Researcher: The target is a RidA family protein from Actinomycetota: MEISTINIGSTVAAYSHATVVNGLIFTSGCTPHDPETGLVRGEGIREQTRYSIELLEQILAKAGSDLGHVLQVQVFLDDIDNDYADFNDVYQSMFPSPYPPRATVGAHLPGYKIEMTVRAAVA

The starting design is a 71-residue minibinder: SPSSRYAAFERLDDEVLLMFFFDFLSQFESAATGGDGDGPDFYFDESDLENFYAAMEYIAEILLERRERAR

Structure prediction before any mutation:
């Protein structure tokens, strides 16, 4: 069994953006941080959702996958009561239907509004 | 097409399929009970619930077919 890793950008961190094993892809947290600068992109939840999903798309593409092969999504929102509807609107515009199983939970996110972890399959 | 997204489950071993199935079931049960534990509540809309159910059903069909072939 071979395990490989996926990274986006040039930063060295204590984690990889994803691991791939047996055709399964396990991502770390996809956030609105620019992988080159580390700065948060987007001022509101709509833009931050878009940037986070764009990072996810980049990770999946490097692993030979895409949003159509996502098997499970875990979403963390810093302000779930106020941000869920706007997050979900962007999410539904970017993921292909039928949508994957998804759970959304409120959690403290220092300085940003959304984080997602994903399990996917290679295409 | 749902066959594209879930076709990957057909490539997975029974143990991995069961991991996904019970994780989905746990999330589905949490939504149905309203999160009666001490931790943060999960939020599911109607679409999320339907999508968990569809994935679980697909896995169950695979496992049943494999059980019949293994008799």
């Amino acid at each position: 069994m071979e395990i490989s890793t996926i990274n986006i950008g040039s930063t060295v961190a204590a984690y990889s953006h994803a691991t791939v094993v047996n055709g399964l892809i396990f991502t770390s947290g996809c956030t609105p941080h620019d992988p080159e600068t580390g700065l948060v992109r987007g001022e509101g939840i709509r833009e931050q959702t878009r940037y986070s999903i764009e990072l996810l798309e980049q990770i999946l593409a490097k692993a030979g996958s895409d949003l159509g092969h996502v098997l499970q999504v875990q979403v963390f929102l810093d302000d779930i009561d106020n941000d869920y509807a706007d997050f979900n609107d962007v999410y539904q515009s970017m993921f292909p239907s039928p949508y994957p199983p998804r759970a959304t939970v409120g959690a403290h996110l220092p300085g940003y509004k959304i984080e997602m972890t994903v399990r996917a399959a290679v295409a | 097409s749902p066959s594209s997204r879930y076709a990957a489950f057909e490539r997975l071993d029974d143990e991995v399929l069961l991991m996904f199935f019970f994780d989905f079931l746990s999330q589905f049960e949490s939504a149905a009970t309203g999160g009666d534990g001490d931790g943060p509540d999960f939020y599911f809309d109607e679409s999320d619930l339907e999508n968990f159910y569809a994935a679980m059903e697909y896995i169950a069909e695979i496992l049943l077919e494999r059980r019949e072939r293994a008799r």

Where do they meet?

Modeller: The binder's helices cover the target's Leu24, Leu71 and Pro98 to Pro101 loop. A binder loop follows the target strand around Thr104, and binder aspartates pair with the target's Arg102 and Arg119. All structures and outcomes here are computed predictions, plausible but unmeasured.

Researcher: Does L12F+Y43Q+N51S+F52A make it bind better?

Modeller: No, predicted binding is worse. The binder's Phe12 adds target Leu71, Gln43 adds target Ile80, and Ser51 hydrogen-bonds to the target's Tyr99 backbone. But Ala52 gives up the ring's packing against target Pro101 and Arg102. No single mutation can be blamed.

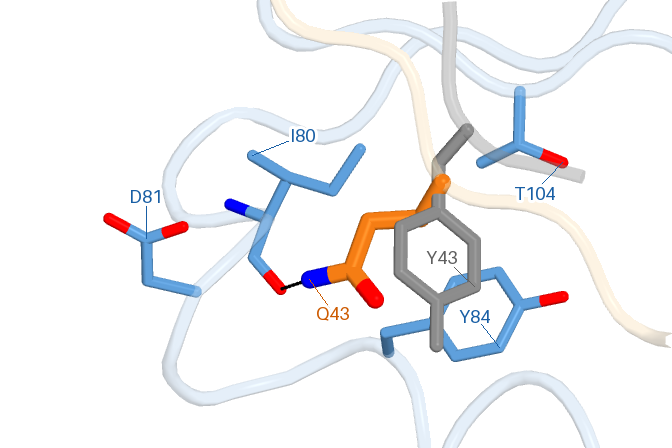
Y43Q by target Ile80, Asp81, Tyr84 and Thr104, with the old side chain gray, the new orange and target residues blue. Here and below, any dashes link polar atoms that lie close in one sampled model; the text counts only contacts that most of the models share.

Researcher: How does binding shift, if at all, with R5K+F44M+D48E?

Modeller: Sharply downward, in the prediction. The binder's Arg5 hydrogen-bonds to the target backbone at Leu67, Val70, Pro96 and Pro98, whereas lysine only rests against Pro98. Binder Met44 keeps target Ala103, and Glu48 keeps the salt bridge to target Arg102, but binder Asp45 loses its own.

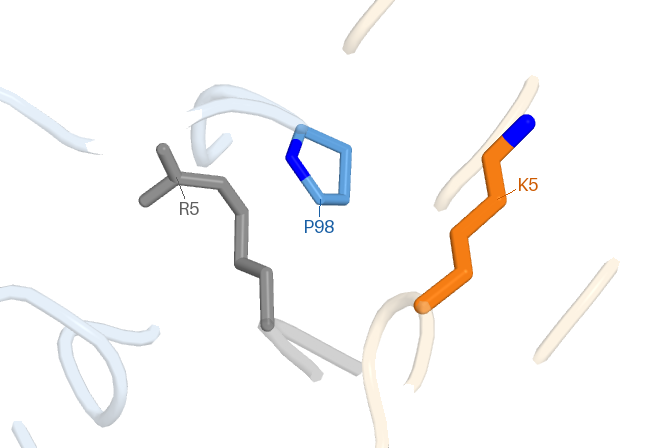
R5K by target Pro98, with the old binder overlaid on the new pose.

Researcher: Characterise the effect of S1L+F9M+F20Q+D48Y.

Modeller: Very unfavourable for predicted binding. The mutant removes the rings covering target Leu71 and a charge paired with target Arg102. It has no reliable pose, so those losses are only possible causes.

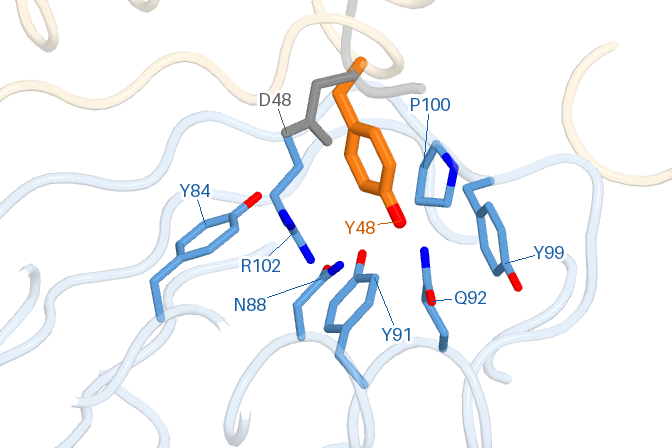
D48Y with target residues including Tyr84, Asn88 and Arg102.

Researcher: Does A8L make the association less stable?

Modeller: Yes, it is predicted to. The larger side chain reaches target His69 and Leu71, but elsewhere the binder's Asp45 loses its salt bridge and Ala55 its packing on target Pro101. Added bulk may shift how the binder sits.

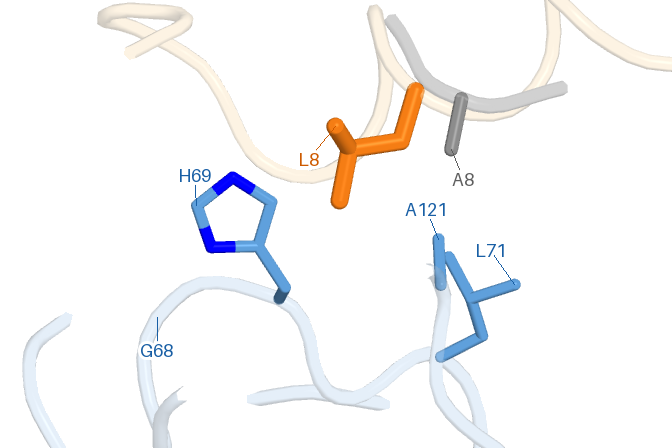
A8L by target Gly68, His69, Leu71 and Ala121.

Researcher: Does D41R+Y43I+F52A+M56L improve binding?

Modeller: No, predicted binding stays about the same, so the starting design remains the current lead. Binder Arg41 pairs with target Asp81, and Ile43 adds target Ile80. These gains may offset losing the binder's Phe52 ring.

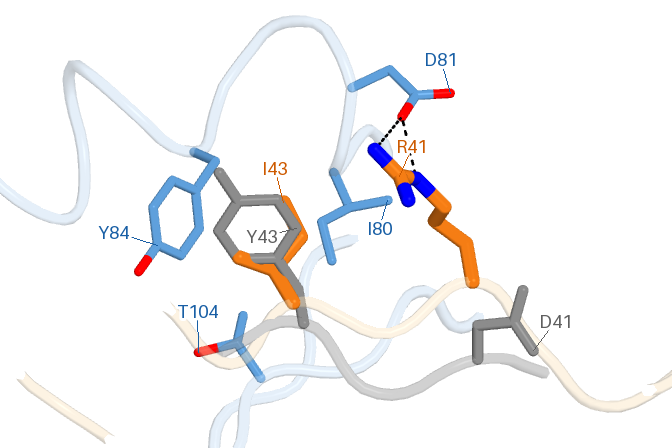
Y43I and D41R by target Ile80, Asp81, Tyr84 and Thr104.

Researcher: Which way does binding move with G34A+F44M+N51A+M56I?

Modeller: Upward, as modelled, and this mutant becomes the current lead. Binder position 51 moves from target Tyr99 to Pro101, whose nonpolar ring suits alanine's methyl group. The binder's Met44 only grazes the target, while Ala34 and Ile56 make no lasting contact, so the source of the gain is unclear.

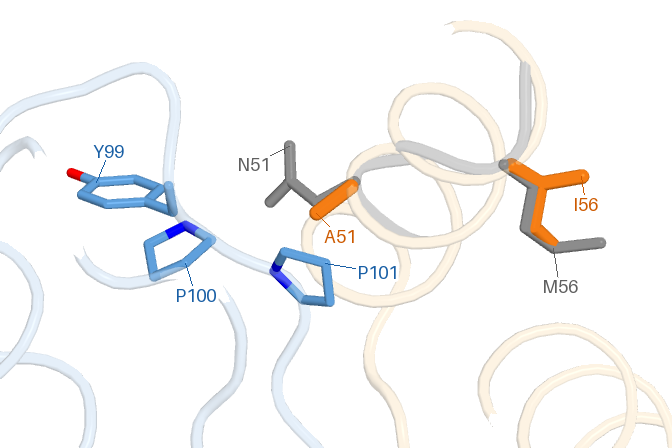
N51A and M56I, with target Tyr99, Pro100 and Pro101.

Researcher: What is the effect of P2V?

Modeller: Neutral: computed binding is essentially unaltered. Valine, small and nonpolar like proline, lies against the same target residue, Pro98.

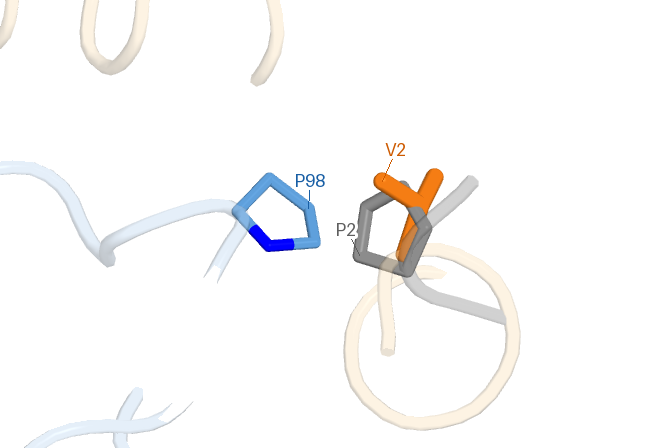
P2V by target Pro98.

Researcher: Does R5F destabilise the complex?

Modeller: No, predicted stability is about the same. Arginine's hydrogen bonds to the target's Val70 and Pro98 backbone go, but the ring lies against target His69 and Pro98 through Pro101. That broad packing plausibly compensates.

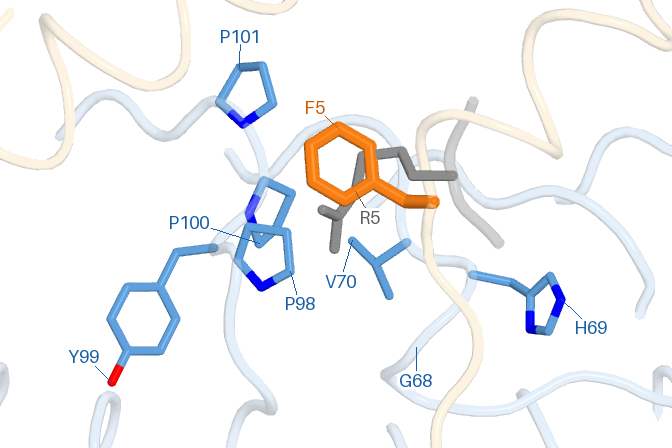
R5F with target residues including His69, Pro98 and Pro101.

Researcher: Does R5Y bind better?

Modeller: No, it is expected to bind worse. Tyrosine also forfeits arginine's hydrogen bonds. It contacts target Val70, Pro100 and Pro101 but misses His69, Pro98 and Tyr99, which phenylalanine reaches. Its hydroxyl may prevent the same fit.

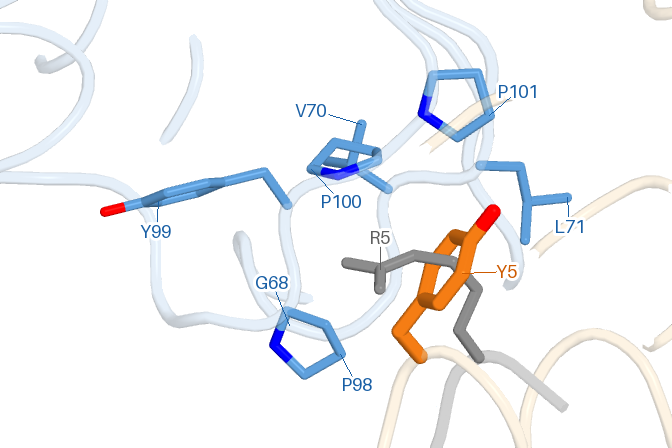
R5Y with target residues including Val70, Pro100 and Pro101.

Researcher: How does binding shift with P2D+S4N+F9L+D45L?

Modeller: It is predicted to fall steeply. Binder Leu45 cannot make aspartate's hydrogen bonds to target Tyr84 and Asn88 or its salt bridge to Arg102. Binder Asp2 only brushes target Pro98, while Asn4 and Leu9 keep their positions' contacts. The lost polar network is a likely contributor, though it is not isolated.

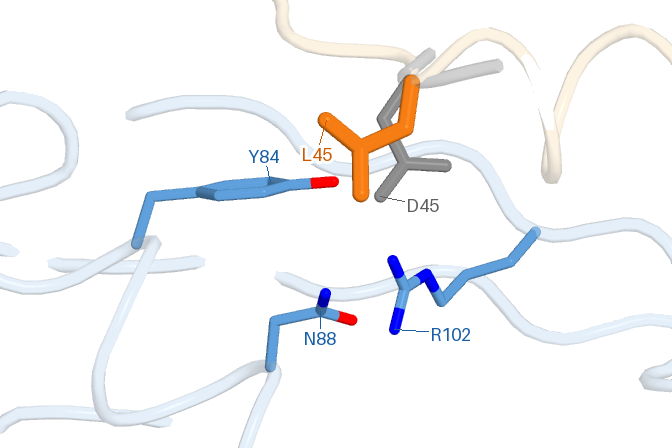
D45L by target Tyr84, Asn88 and Arg102.

Researcher: Characterise A51S.

Modeller: Unfavourable: modelled binding suffers. Serine loses alanine's packing on target Pro101, and binder Asp45 lets go of target Asn88 and Arg102. A small nonpolar side chain seems to suit this spot better than a hydroxyl.

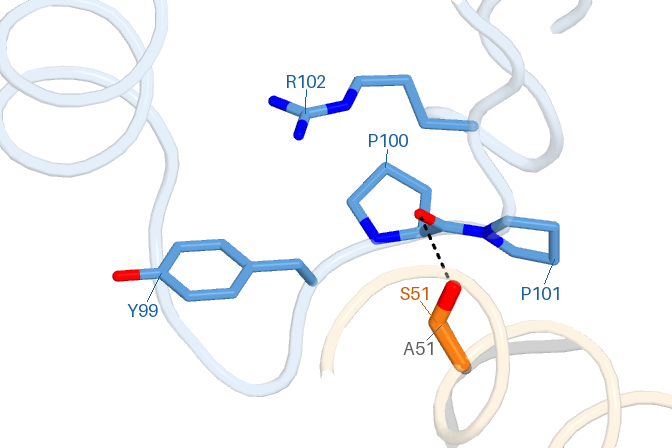
A51S by target Tyr99, Pro100, Pro101 and Arg102.

Researcher: Is the association less stable with P40E?

Modeller: No, computed stability hardly changes. Proline only skims target Val105 and glutamate finds no regular partner, so there is apparently little to lose.

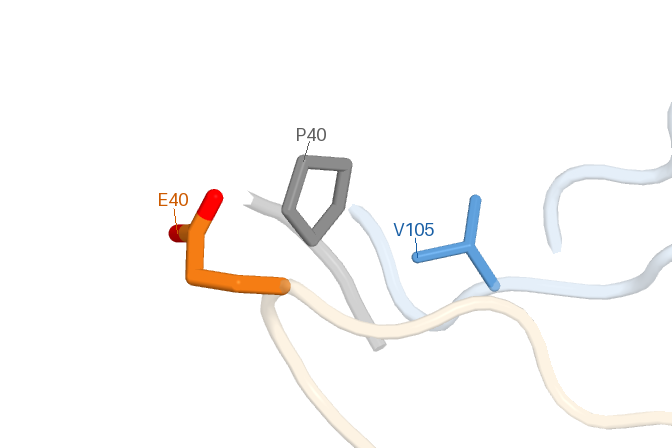
P40E with target Val105.

Researcher: Does A55V strengthen binding?

Modeller: No, predicted binding stays about level. Valine sits against target Pro101, which alanine scarcely reaches, but the extra contact brings no evident benefit.

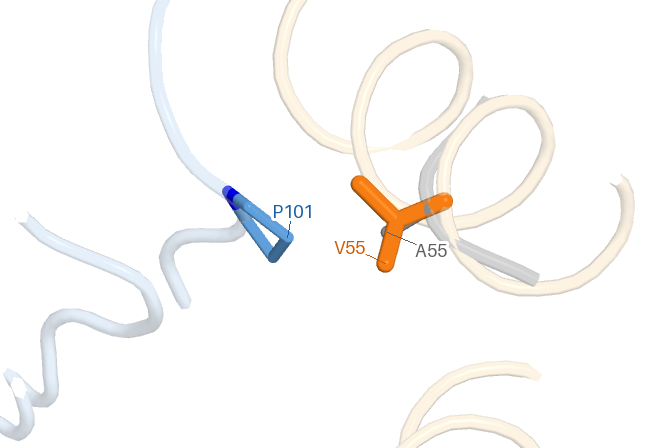
A55V by target Pro101.

Researcher: How does binding respond to F9K?

Modeller: Predicted binding drops sharply, and no dependable pose emerges. The binder's Phe9 covers target Leu71. Putting a charge against that hydrophobic surface probably costs both the packing and lysine's contact with water.

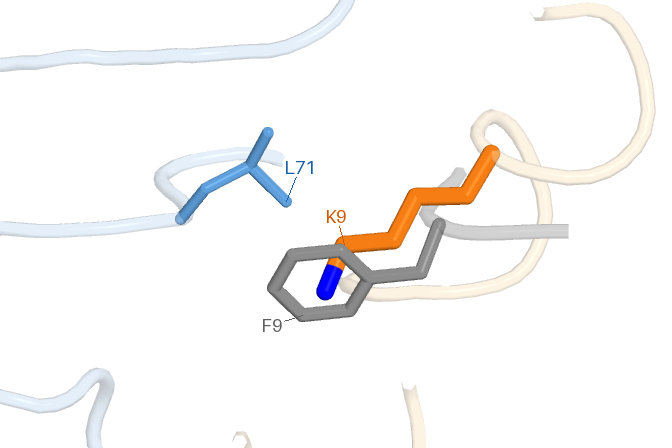
F9K with target Leu71.

Researcher: What effect does S1L+D23E+P40W+D48Y have?

Modeller: A strongly unfavourable one on predicted binding. Binder Tyr48 hydrogen-bonds to target Asn88, Gln92 and Arg102, and binder Trp40 reaches target Val105. However, the binder's positions 45 and 48 lose their salt bridges to target Arg102, and Glu23 lacks aspartate's bonds to target Gln72 and Arg119. The new contacts seem unable to replace those charge pairs.

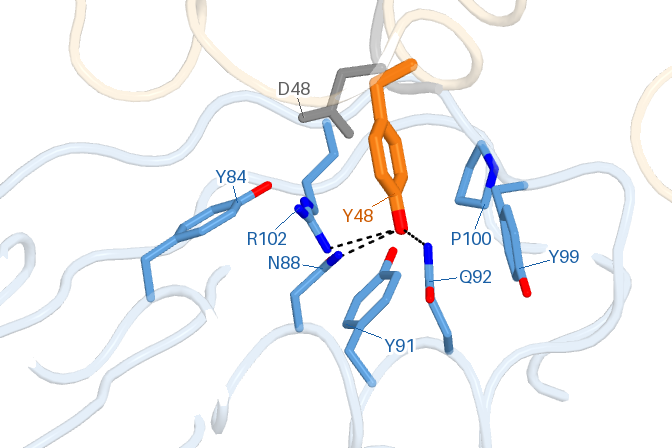
D48Y with target residues including Asn88, Gln92 and Arg102.

Researcher: Does Y6F+L12F+Y43I make the association less stable?

Modeller: No, it is predicted to become more stable, and this mutant is now the current lead. Binder Phe6 meets target Pro101, where tyrosine in the previous lead has no settled contact. Binder Phe12 extends from target Leu24 to Leu71 and Ala121. Binder Ile43 adds target Ile80 while keeping Tyr84 and the backbone bond to Thr104. Fuller hydrophobic coverage probably helps, but the credit belongs to the set.

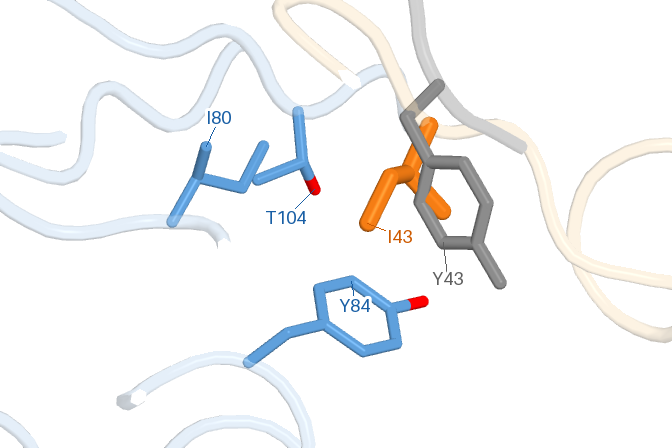
Y43I by target Ile80, Tyr84 and Thr104.

Researcher: Does P2Y make it bind better?

Modeller: Yes, predicted binding goes up, and the mutation is kept. In the current lead, binder Pro2 no longer holds a contact. Tyrosine reaches target Pro98, plausibly because aromatic rings pack well against proline. Binder Arg5 also gains a hydrogen bond to the target's Gly68 backbone.

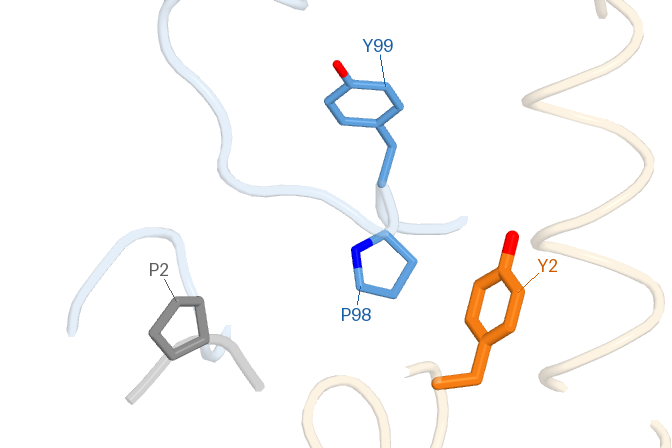
P2Y by target Pro98 and Tyr99, with the old binder overlaid on the new pose.

Researcher: Which design is best overall?

Modeller: The one carrying P2Y+Y6F+L12F+G34A+Y43I+F44M+N51A+M56I. It is predicted to bind far better than the start, with a confidently modelled interface. Its sequence is: SYSSRFAAFERFDDEVLLMFFFDFLSQFESAATAGDGDGPDFIMDESDLEAFYAAIEYIAEILLERRERAR

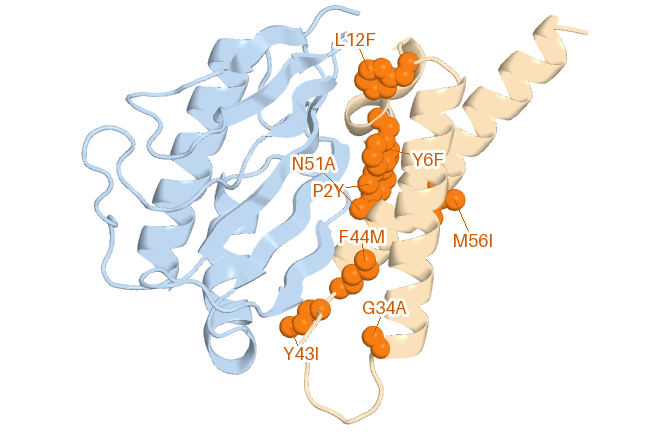
The final complex, with the target pale blue, the binder pale orange and side chains that differ from the start as orange spheres.

Researcher: What does this target want from a binder?

Modeller: The predictions favour nonpolar cover over its hydrophobic patches. Binder phenylalanines 9, 12 and 20 cover the patch formed by target Leu24 and Leu71. The binder's Tyr2, Phe6, Phe24, Phe52 and small Ala51 line the target's Pro98 to Pro101 loop. Binder Ile43 lies against target Ile80 and Tyr84 while its backbone pairs with the target strand.

They also favour specific polar partners: binder Asp23 for target Gln72 and Arg119, and binder Asp45 and Asp48 for target Arg102. Every mutant modelled as losing the Asp45 salt bridge fares worse. Binder position 5 suits arginine, bonded to the target's backbone, though phenylalanine does about as well.

On the binder, they argue against lysine at 9, tyrosine at 5, leucine at 8 and serine at 51. Replacing the interface aspartates also looks risky, although that evidence comes only from combined mutations. Extra contact alone is not enough, particularly when the salt bridges are disturbed.